# Reshaping a nanobody against a Citrobacter protein

The target was a protein from Citrobacter amalonaticus annotated as a sugar tyrosine-protein kinase, possibly just one domain of it. The site combined a helical flank with a stretch of β-sheet, and the binder was a 120-residue nanobody.

Target sequence: MVYRLYAEVRNEAQEKVAYFQSLYNKNDFSNMYANGTNDFQKITSKEDFFMLMRKKKEILGDFIKSDLISSNVINANVVVLTYRSTYTHYSLVEEFTLMRKDDSDKLRLGTYFIDDGGKRGKVIKL

Starting nanobody: QVQLQESGGGLVQAGGSLRLSCAASGSTSNIYFMGWYRQAPGKEREFVAGIYVNGLPLYADSVKGRFTISRDNDTVYLQMNSLKPEDTAVYYCAAKVLLGNPLNISATYWGQGTQVTVSS

The predicted pose of the binder on its target:
């Protein structure tokens, strides 16, 4: 029971990240932001998010591919995914936290960070 | 630079309670998340519970309803009730810190760990 639920939410989280990367390549930052949780949007204004995404495009270029390094299903409603992502100009480690209120809700972006390379990987300084 | 010091571990019988503390020091103003992970011998480190700076708590399903995370300034607490032998592990405090710059770079800092042993 729990293993099937965890596999389902992990797959949904991976699909959501793939969707975000497709939106990123289309410069559809508005839909990326709209798929943030309420808490994400409270902490990060739309303007700040757009500035982050535009700067990301300027420095990294377009998304090409990623390899999942780890998935941590914290519970049925929270998944942390870590990827080694390849962009036009750089490869780096990205961390996405996908969250939902309950199993009737859709996963949304809770947090996004580039990993600094502590025990999990190398960070490319820009 | 963030340093984390755990305390409150020990030996307890099944069904008992422990309260873990983790005090953060150093450059703590940009901590956005603090939490607890645990590692039993021969197993991978796993998430237990954590709390964002806005007060949002997260719990692993295995501890939900038994453990309570709370935060007071730069110290987080883990109240552990109804302990089971399966909870036996070294518990590590972690803090996720926003380092700043245009790409939202973060770092994770770890404590040295505190042993929790639950006897049957």

Residues are numbered sequentially along each chain, without an antibody numbering scheme. All structures and binding effects here came from computation rather than measurement.

At the start, the nanobody's CDR3 loop ran along target residues Y112 to D116 and reached the helix bearing K55, K56 and I59. CDR1 touched target F113, while CDR2 and the framework covered the neighbouring sheet. Each variant was built on, and compared with, the best design so far: the template. Substitutions always refer to the nanobody.

## 1. I105Y and S106N

Together, I105Y and S106N in CDR3 were expected to reduce affinity. I105 had packed against target I114, and S106 against target F113, while also making backbone hydrogen bonds with I114 and D116. Larger side chains may have crowded this close pairing, but no reliable pose emerged to show it.

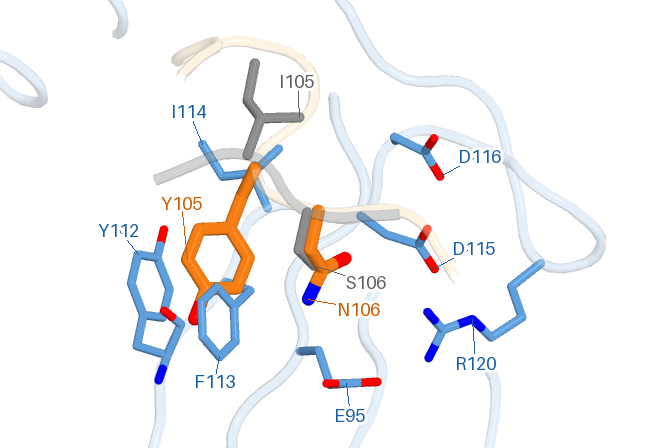
I105Y and S106N overlaid on the template's pose near target F113, I114 and D116, with old side chains gray, new ones orange and target residues blue. Only one of the repeated predictions is pictured each time, with dashes for its possible hydrogen bonds; some don't hold up in repeat predictions, and the text doesn't count them.

## 2. Y32H, L58R and I105W

Predicted affinity fell with Y32H, L58R and I105W, spread over all three CDRs. The original residues had rested on target F113, V78 and I114, respectively. Polarity, charge or bulk could each have disturbed these hydrophobic contacts, though the new placement was uncertain.

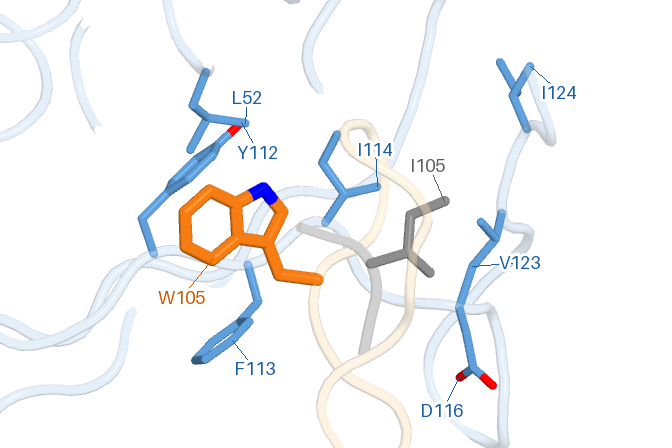
I105W laid onto the template's pose near target I114, D116 and V123.

## 3. Y52S and L56R

The CDR2 pair Y52S and L56R was expected to reduce affinity sharply. Y52 had lain against target M99 and T111, whereas L56 only grazed D39 and M99. Serine may have left too little nonpolar surface there, but the complex was too uncertain to separate the two effects.

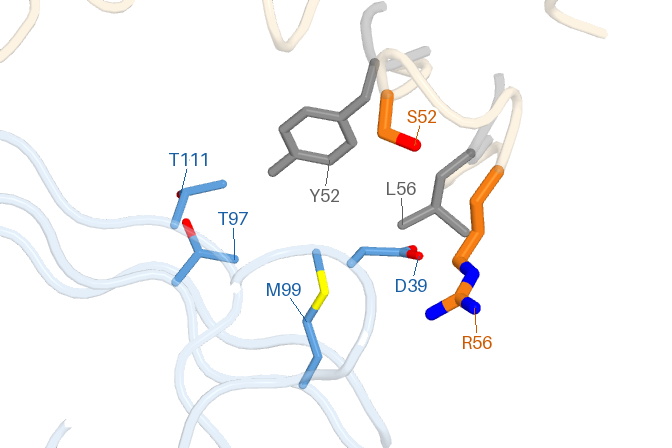
Y52S and L56R beside target D39, M99 and T111.

## 4. Y32R, P102Q and L103Y

Combining Y32R, P102Q and L103Y lowered expected affinity. Y32 had touched target F113, P102 had met target K55, and L103 had nestled among target K56, I59, I114 and L126. Tyrosine might fit that niche less well than leucine, although no dependable pose supported the idea.

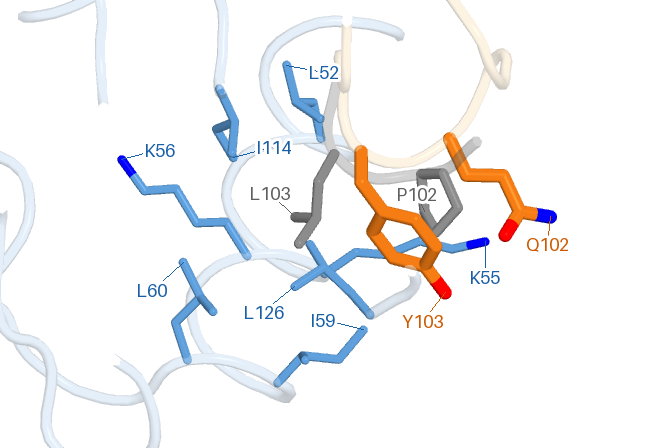
L103Y and P102Q near target K55, K56, I59 and I114.

## 5. N54G and Y59H

N54G with Y59H, both in CDR2, was predicted to reduce affinity. N54 had only brushed target D39 and I43, and Y59 had bonded to target N75 through a backbone hydrogen bond. These contacts did not explain the loss, and the variant's position remained unresolved.

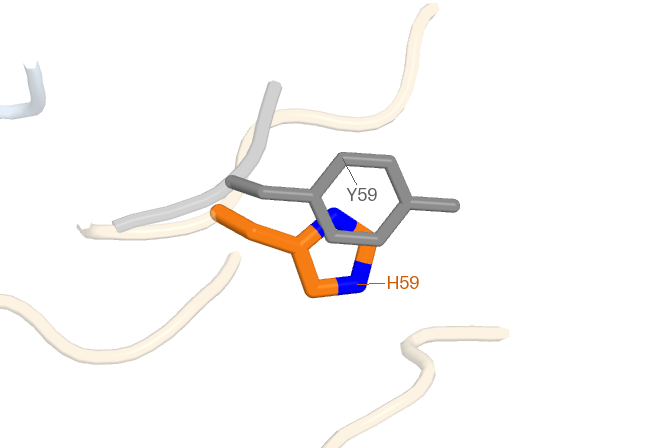
Y59H, with no target residue close enough to be drawn.

## 6. Y52M, L58Q and I105V

Lower affinity was expected for Y52M, L58Q and I105V. The template had used these positions to cover target M99 and T111, V78, and I114, respectively. Polar glutamine and shorter valine may have thinned that cover, but there was no trustworthy pose to inspect.

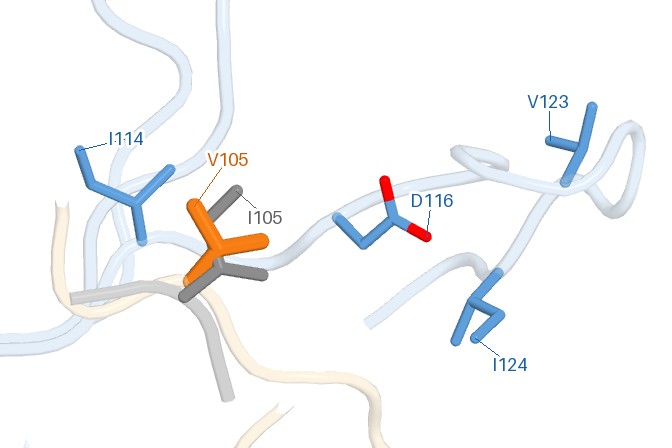
I105V near target I114, D116 and V123.

## 7. F33I and A107R

F33I in CDR1 and A107R in CDR3 were expected to enhance affinity greatly. F33 had made no lasting contact, whereas I33 packed against target F113. R107 kept alanine's contact with target D116 and added a salt bridge, pairing its positive charge with the carboxylate.

Nanobody K96 also settled against F113, while L103 left target L126 and N104 left F113. Both the new packing and the salt bridge plausibly helped, though neither substitution was tested alone. This variant became the template.

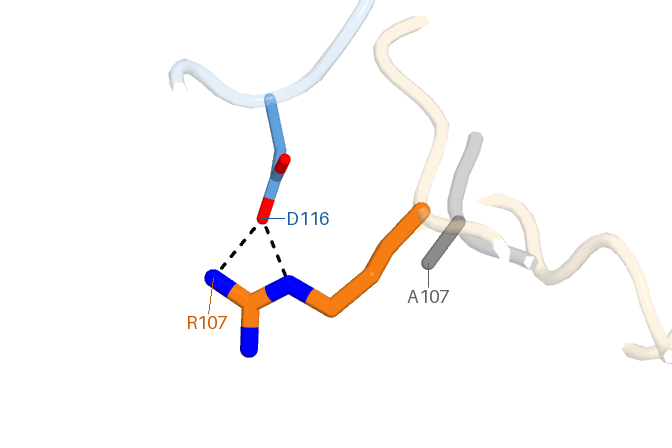
A107R beside target D116.

## 8. K96R, L99W and P102F

A steep drop in predicted affinity followed K96R, L99W and P102F in CDR3. K96 had formed a salt bridge with target E95 and leaned on F113; L99 and P102 had touched target D116 and K55. Arginine preserved the charge, so added bulk was a possible cause, unconfirmed without a reliable pose.

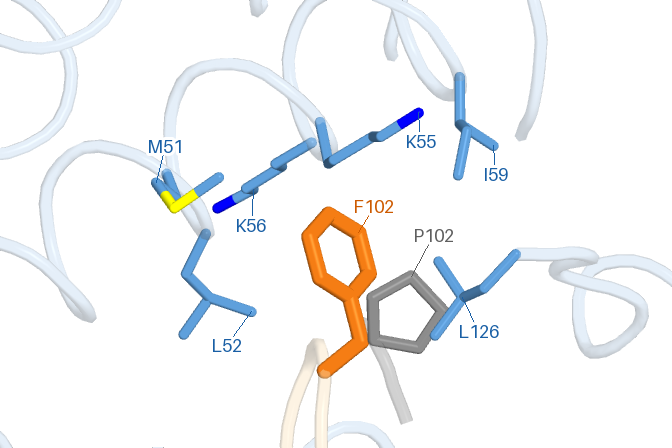
P102F near target L52, K55 and I59.

## 9. Y32F, L98V and L103H

Y32F, L98V and L103H were expected to reduce affinity substantially. The nanobody shifted. F32 kept tyrosine's contacts with target I43 and F113 and added T111, but the shorter V98 now only skimmed F113. H103 gave up leucine's packing against target K55, K56, I59 and I114, and scarcely reached F113.

Nanobody N54, P102 and I105 also lost contacts. The loosened CDR3 suggested that its leucines had helped seat the loop.

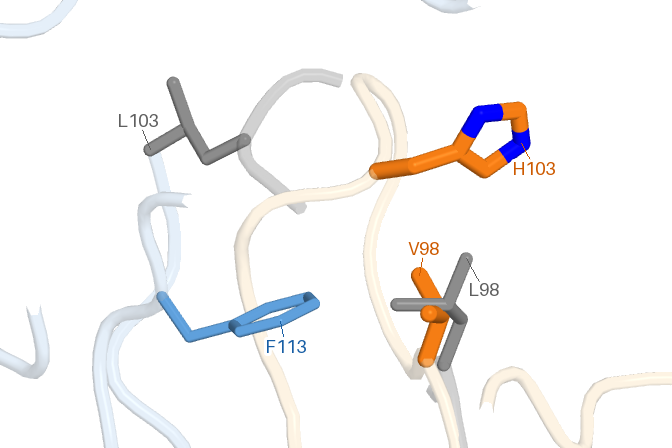
L103H and L98V near target F113, with the old binder laid onto the new pose.

## 10. P102F and S106F

Introducing P102F and S106F was predicted to reduce affinity markedly. P102 had met target K55, and S106 had sat against target F113 where the backbones paired. The large rings may not have fitted, although the resulting complex was too doubtful to tell.

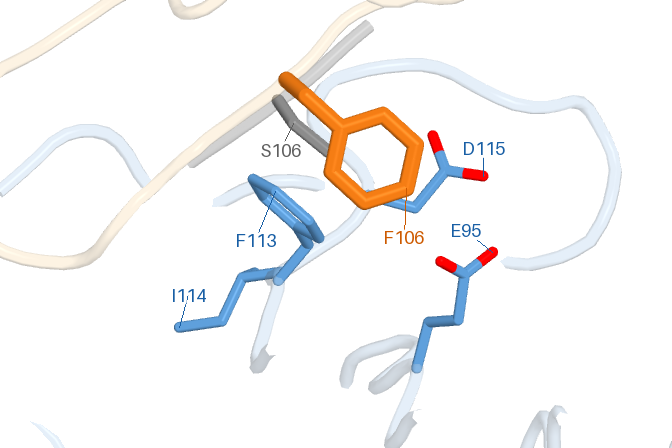
S106F near target E95, F113 and I114.

## 11. Y52H and L103K

With Y52H and L103K, expected affinity fell far below the template's. Y52 had covered target M99 and T111, and L103 had packed against target K55, K56, I59 and I114. No convincing pose emerged, but a positive charge would probably be unwelcome between those lysines and isoleucines.

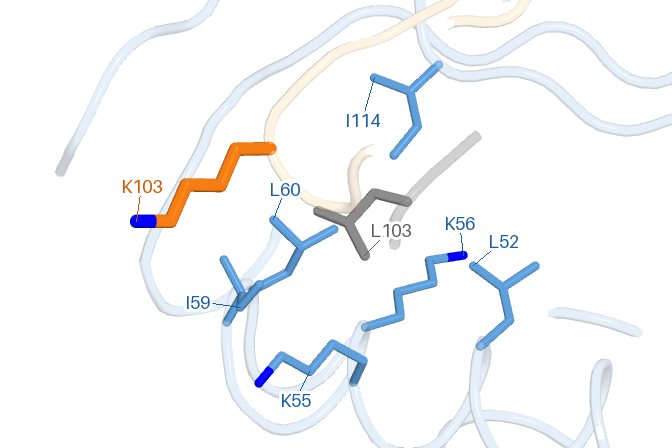
L103K overlaid on the template's pose near target K55, K56, I59 and I114.

## 12. P102A and S106G

P102A and S106G were expected to reduce affinity considerably. Both trimmed side chains that had touched the target, at K55 and F113 respectively. Losing proline and gaining glycine may also have made CDR3 too flexible, though its placement could not be established.

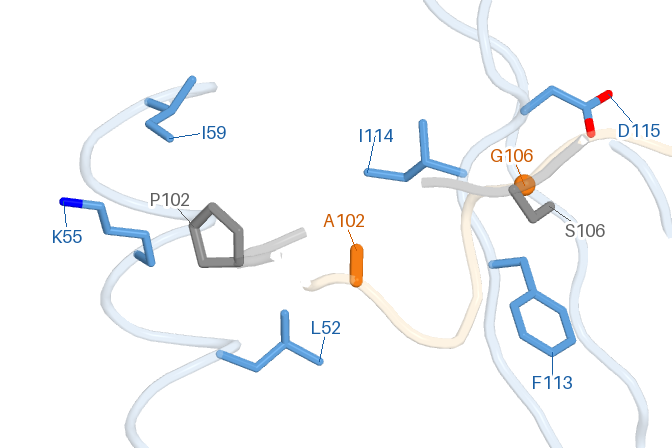
S106G and P102A laid onto the template's pose near target K55, F113 and I114.

## 13. G100N and P102E

G100N and P102E in CDR3 were expected to enhance affinity. Position 100 had no persistent target contact before or after. E102 packed against target K55 as proline had, and nanobody N104 gained contact with target L52. Glutamate's negative charge may have suited the lysine-bearing helix, although no salt bridge appeared and N100 could have influenced the loop. Both substitutions entered the template.

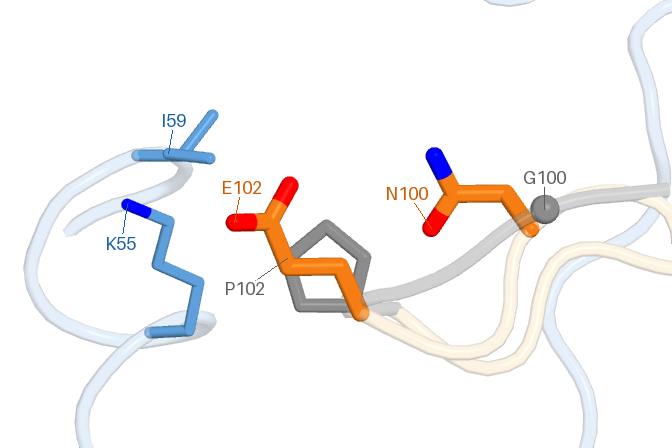
P102E and G100N near target K55 and I59.

## 14. Y59H and L103P

A large loss of affinity was predicted for Y59H with L103P. Y59 had made its backbone hydrogen bond to target N75, and L103 had rested against target K55, K56 and I59. Proline has less reach and constrains the backbone, which may have unseated CDR3; the pose itself was unreliable.

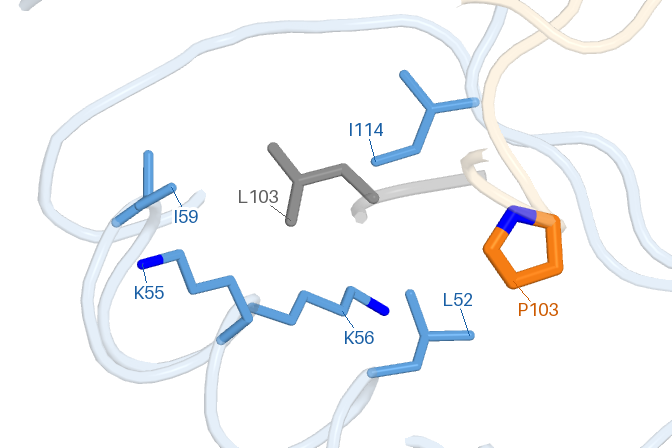
L103P overlaid on the template's pose near target K55, K56 and I59.

## 15. K96D and E102Q

K96D and E102Q were expected to reduce affinity severely. K96 had paired with target E95 and touched F113, so aspartate would probably exchange attraction for repulsion. Glutamine also removed the negative charge beside target K55. Both explanations remained tentative, as no credible complex was predicted.

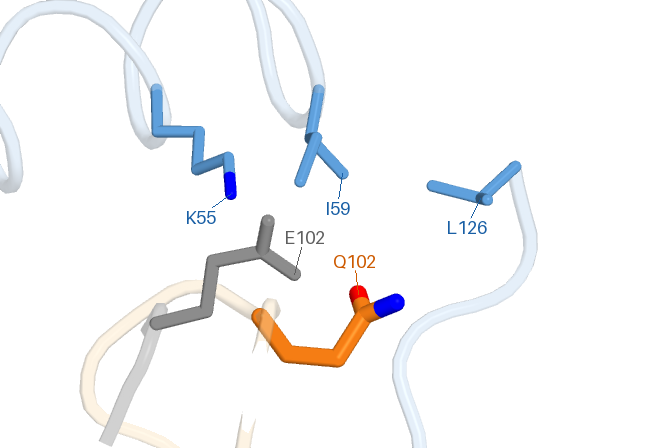
E102Q near target K55, I59 and L126.

## 16. Y52L and L99T

Expected affinity rose with Y52L and L99T. Both sites became lighter contacts: the new leucine only grazed target I43 and T111, where tyrosine had packed on M99 and T111, and T99 just brushed target D116.

The gains lay elsewhere. Nanobody I33 packed against target F113, V53 met target I43, and N54 hydrogen-bonded to target D39, although L58 lost target I74 and V78. The smaller side chains may have let CDR2 settle toward the helix. This became the new template.

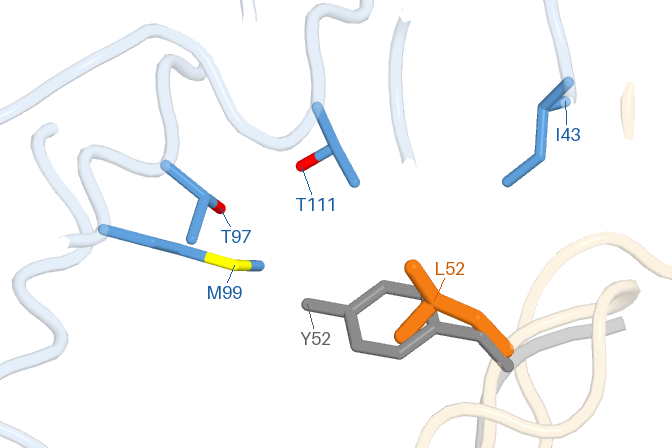
Y52L near target I43, M99 and T111.

## 17. Y32R, N54S and S106A

Y32R, N54S and S106A were predicted to enhance affinity. R32 retained tyrosine's contact with target F113 but not I43. S54 preserved the hydrogen bond to target D39 and the packing on I43, while A106 kept serine's F113 contact and backbone bonds to target I114 and D116.

Nanobody L52 now packed against target T111, and L58 regained target V78, suggesting a slightly closer fit. Y32R had also appeared in the weaker-scoring variant 4, so its own contribution was unclear. All three were carried forward.

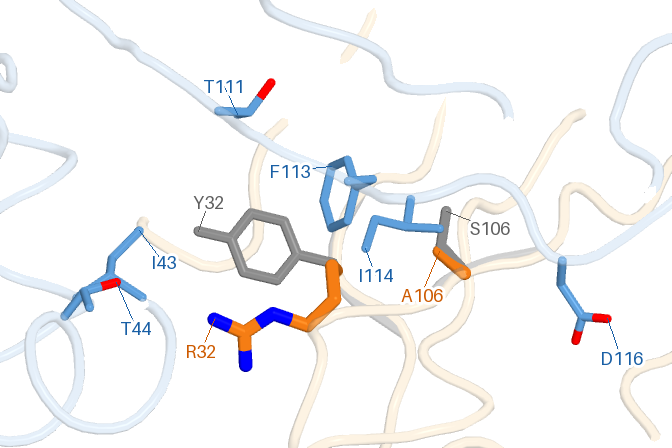
S106A and Y32R near target I43, F113, I114 and D116.

## 18. T99F, N104L and A106Y

T99F, N104L and A106Y in CDR3 were expected to reduce affinity greatly. F99 lost threonine's faint contact with target D116. L104 still touched target L52, but asparagine's hydrogen bonds to the backbone of target Y112 and I114 disappeared. Y106 kept F113 and the backbone bond to I114 while losing the one to D116.

Nanobody R32, L52 and L56 lost packing contacts, although L52 and S54 found new ones. The fraying hydrogen bonds along the target strand offered the likeliest explanation.

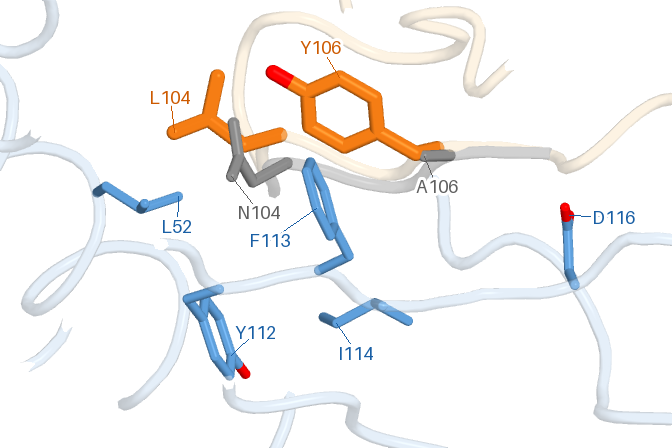
A106Y and N104L near target Y112, F113, I114 and D116.

## What this target wants from a binder

Variant 17 was the best design overall, with a confidently modelled interface and far higher predicted affinity than the start. It carried Y32R, F33I, Y52L, N54S, L99T, G100N, P102E, S106A and A107R.

Final nanobody: QVQLQESGGGLVQAGGSLRLSCAASGSTSNIRIMGWYRQAPGKEREFVAGILVSGLPLYADSVKGRFTISRDNDTVYLQMNSLKPEDTAVYYCAAKVLTNNELNIARTYWGQGTQVTVSS

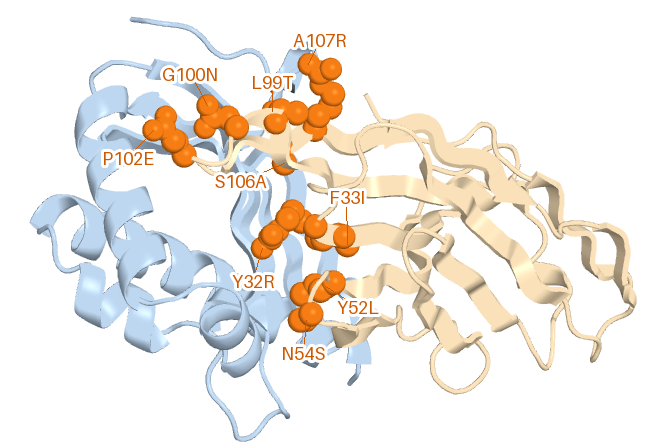
The final complex, with the target pale blue, the nanobody pale orange and side chains that differ from the start as orange spheres.

The predictions favored a CDR3 paired with the target's Y112 to D116 stretch, with asparagine at nanobody position 104 for hydrogen bonding, isoleucine at 105, and a small alanine or serine at 106. Target F113 was the packing hub, surrounded by nanobody R32, I33, K96, L98 and A106. Charges were complementary: nanobody K96 and R107 paired with target E95 and D116, and E102 lay beside target K55.

They also favored leucine at nanobody position 103 against the helix, aliphatic residues at 52 and 58 over the sheet, and a small hydrogen-bond donor at 54 facing target D39. Nanobody F47, Y59 and D61 held the far edge at target I74, N75 and Y6.

Since substitutions always came in groups, the warnings were provisional. The predictions disfavored variants with aromatic bulk at nanobody positions 99, 102, 105 or 106, glycine at 106, an acid at 96, or any of the tested replacements for L103.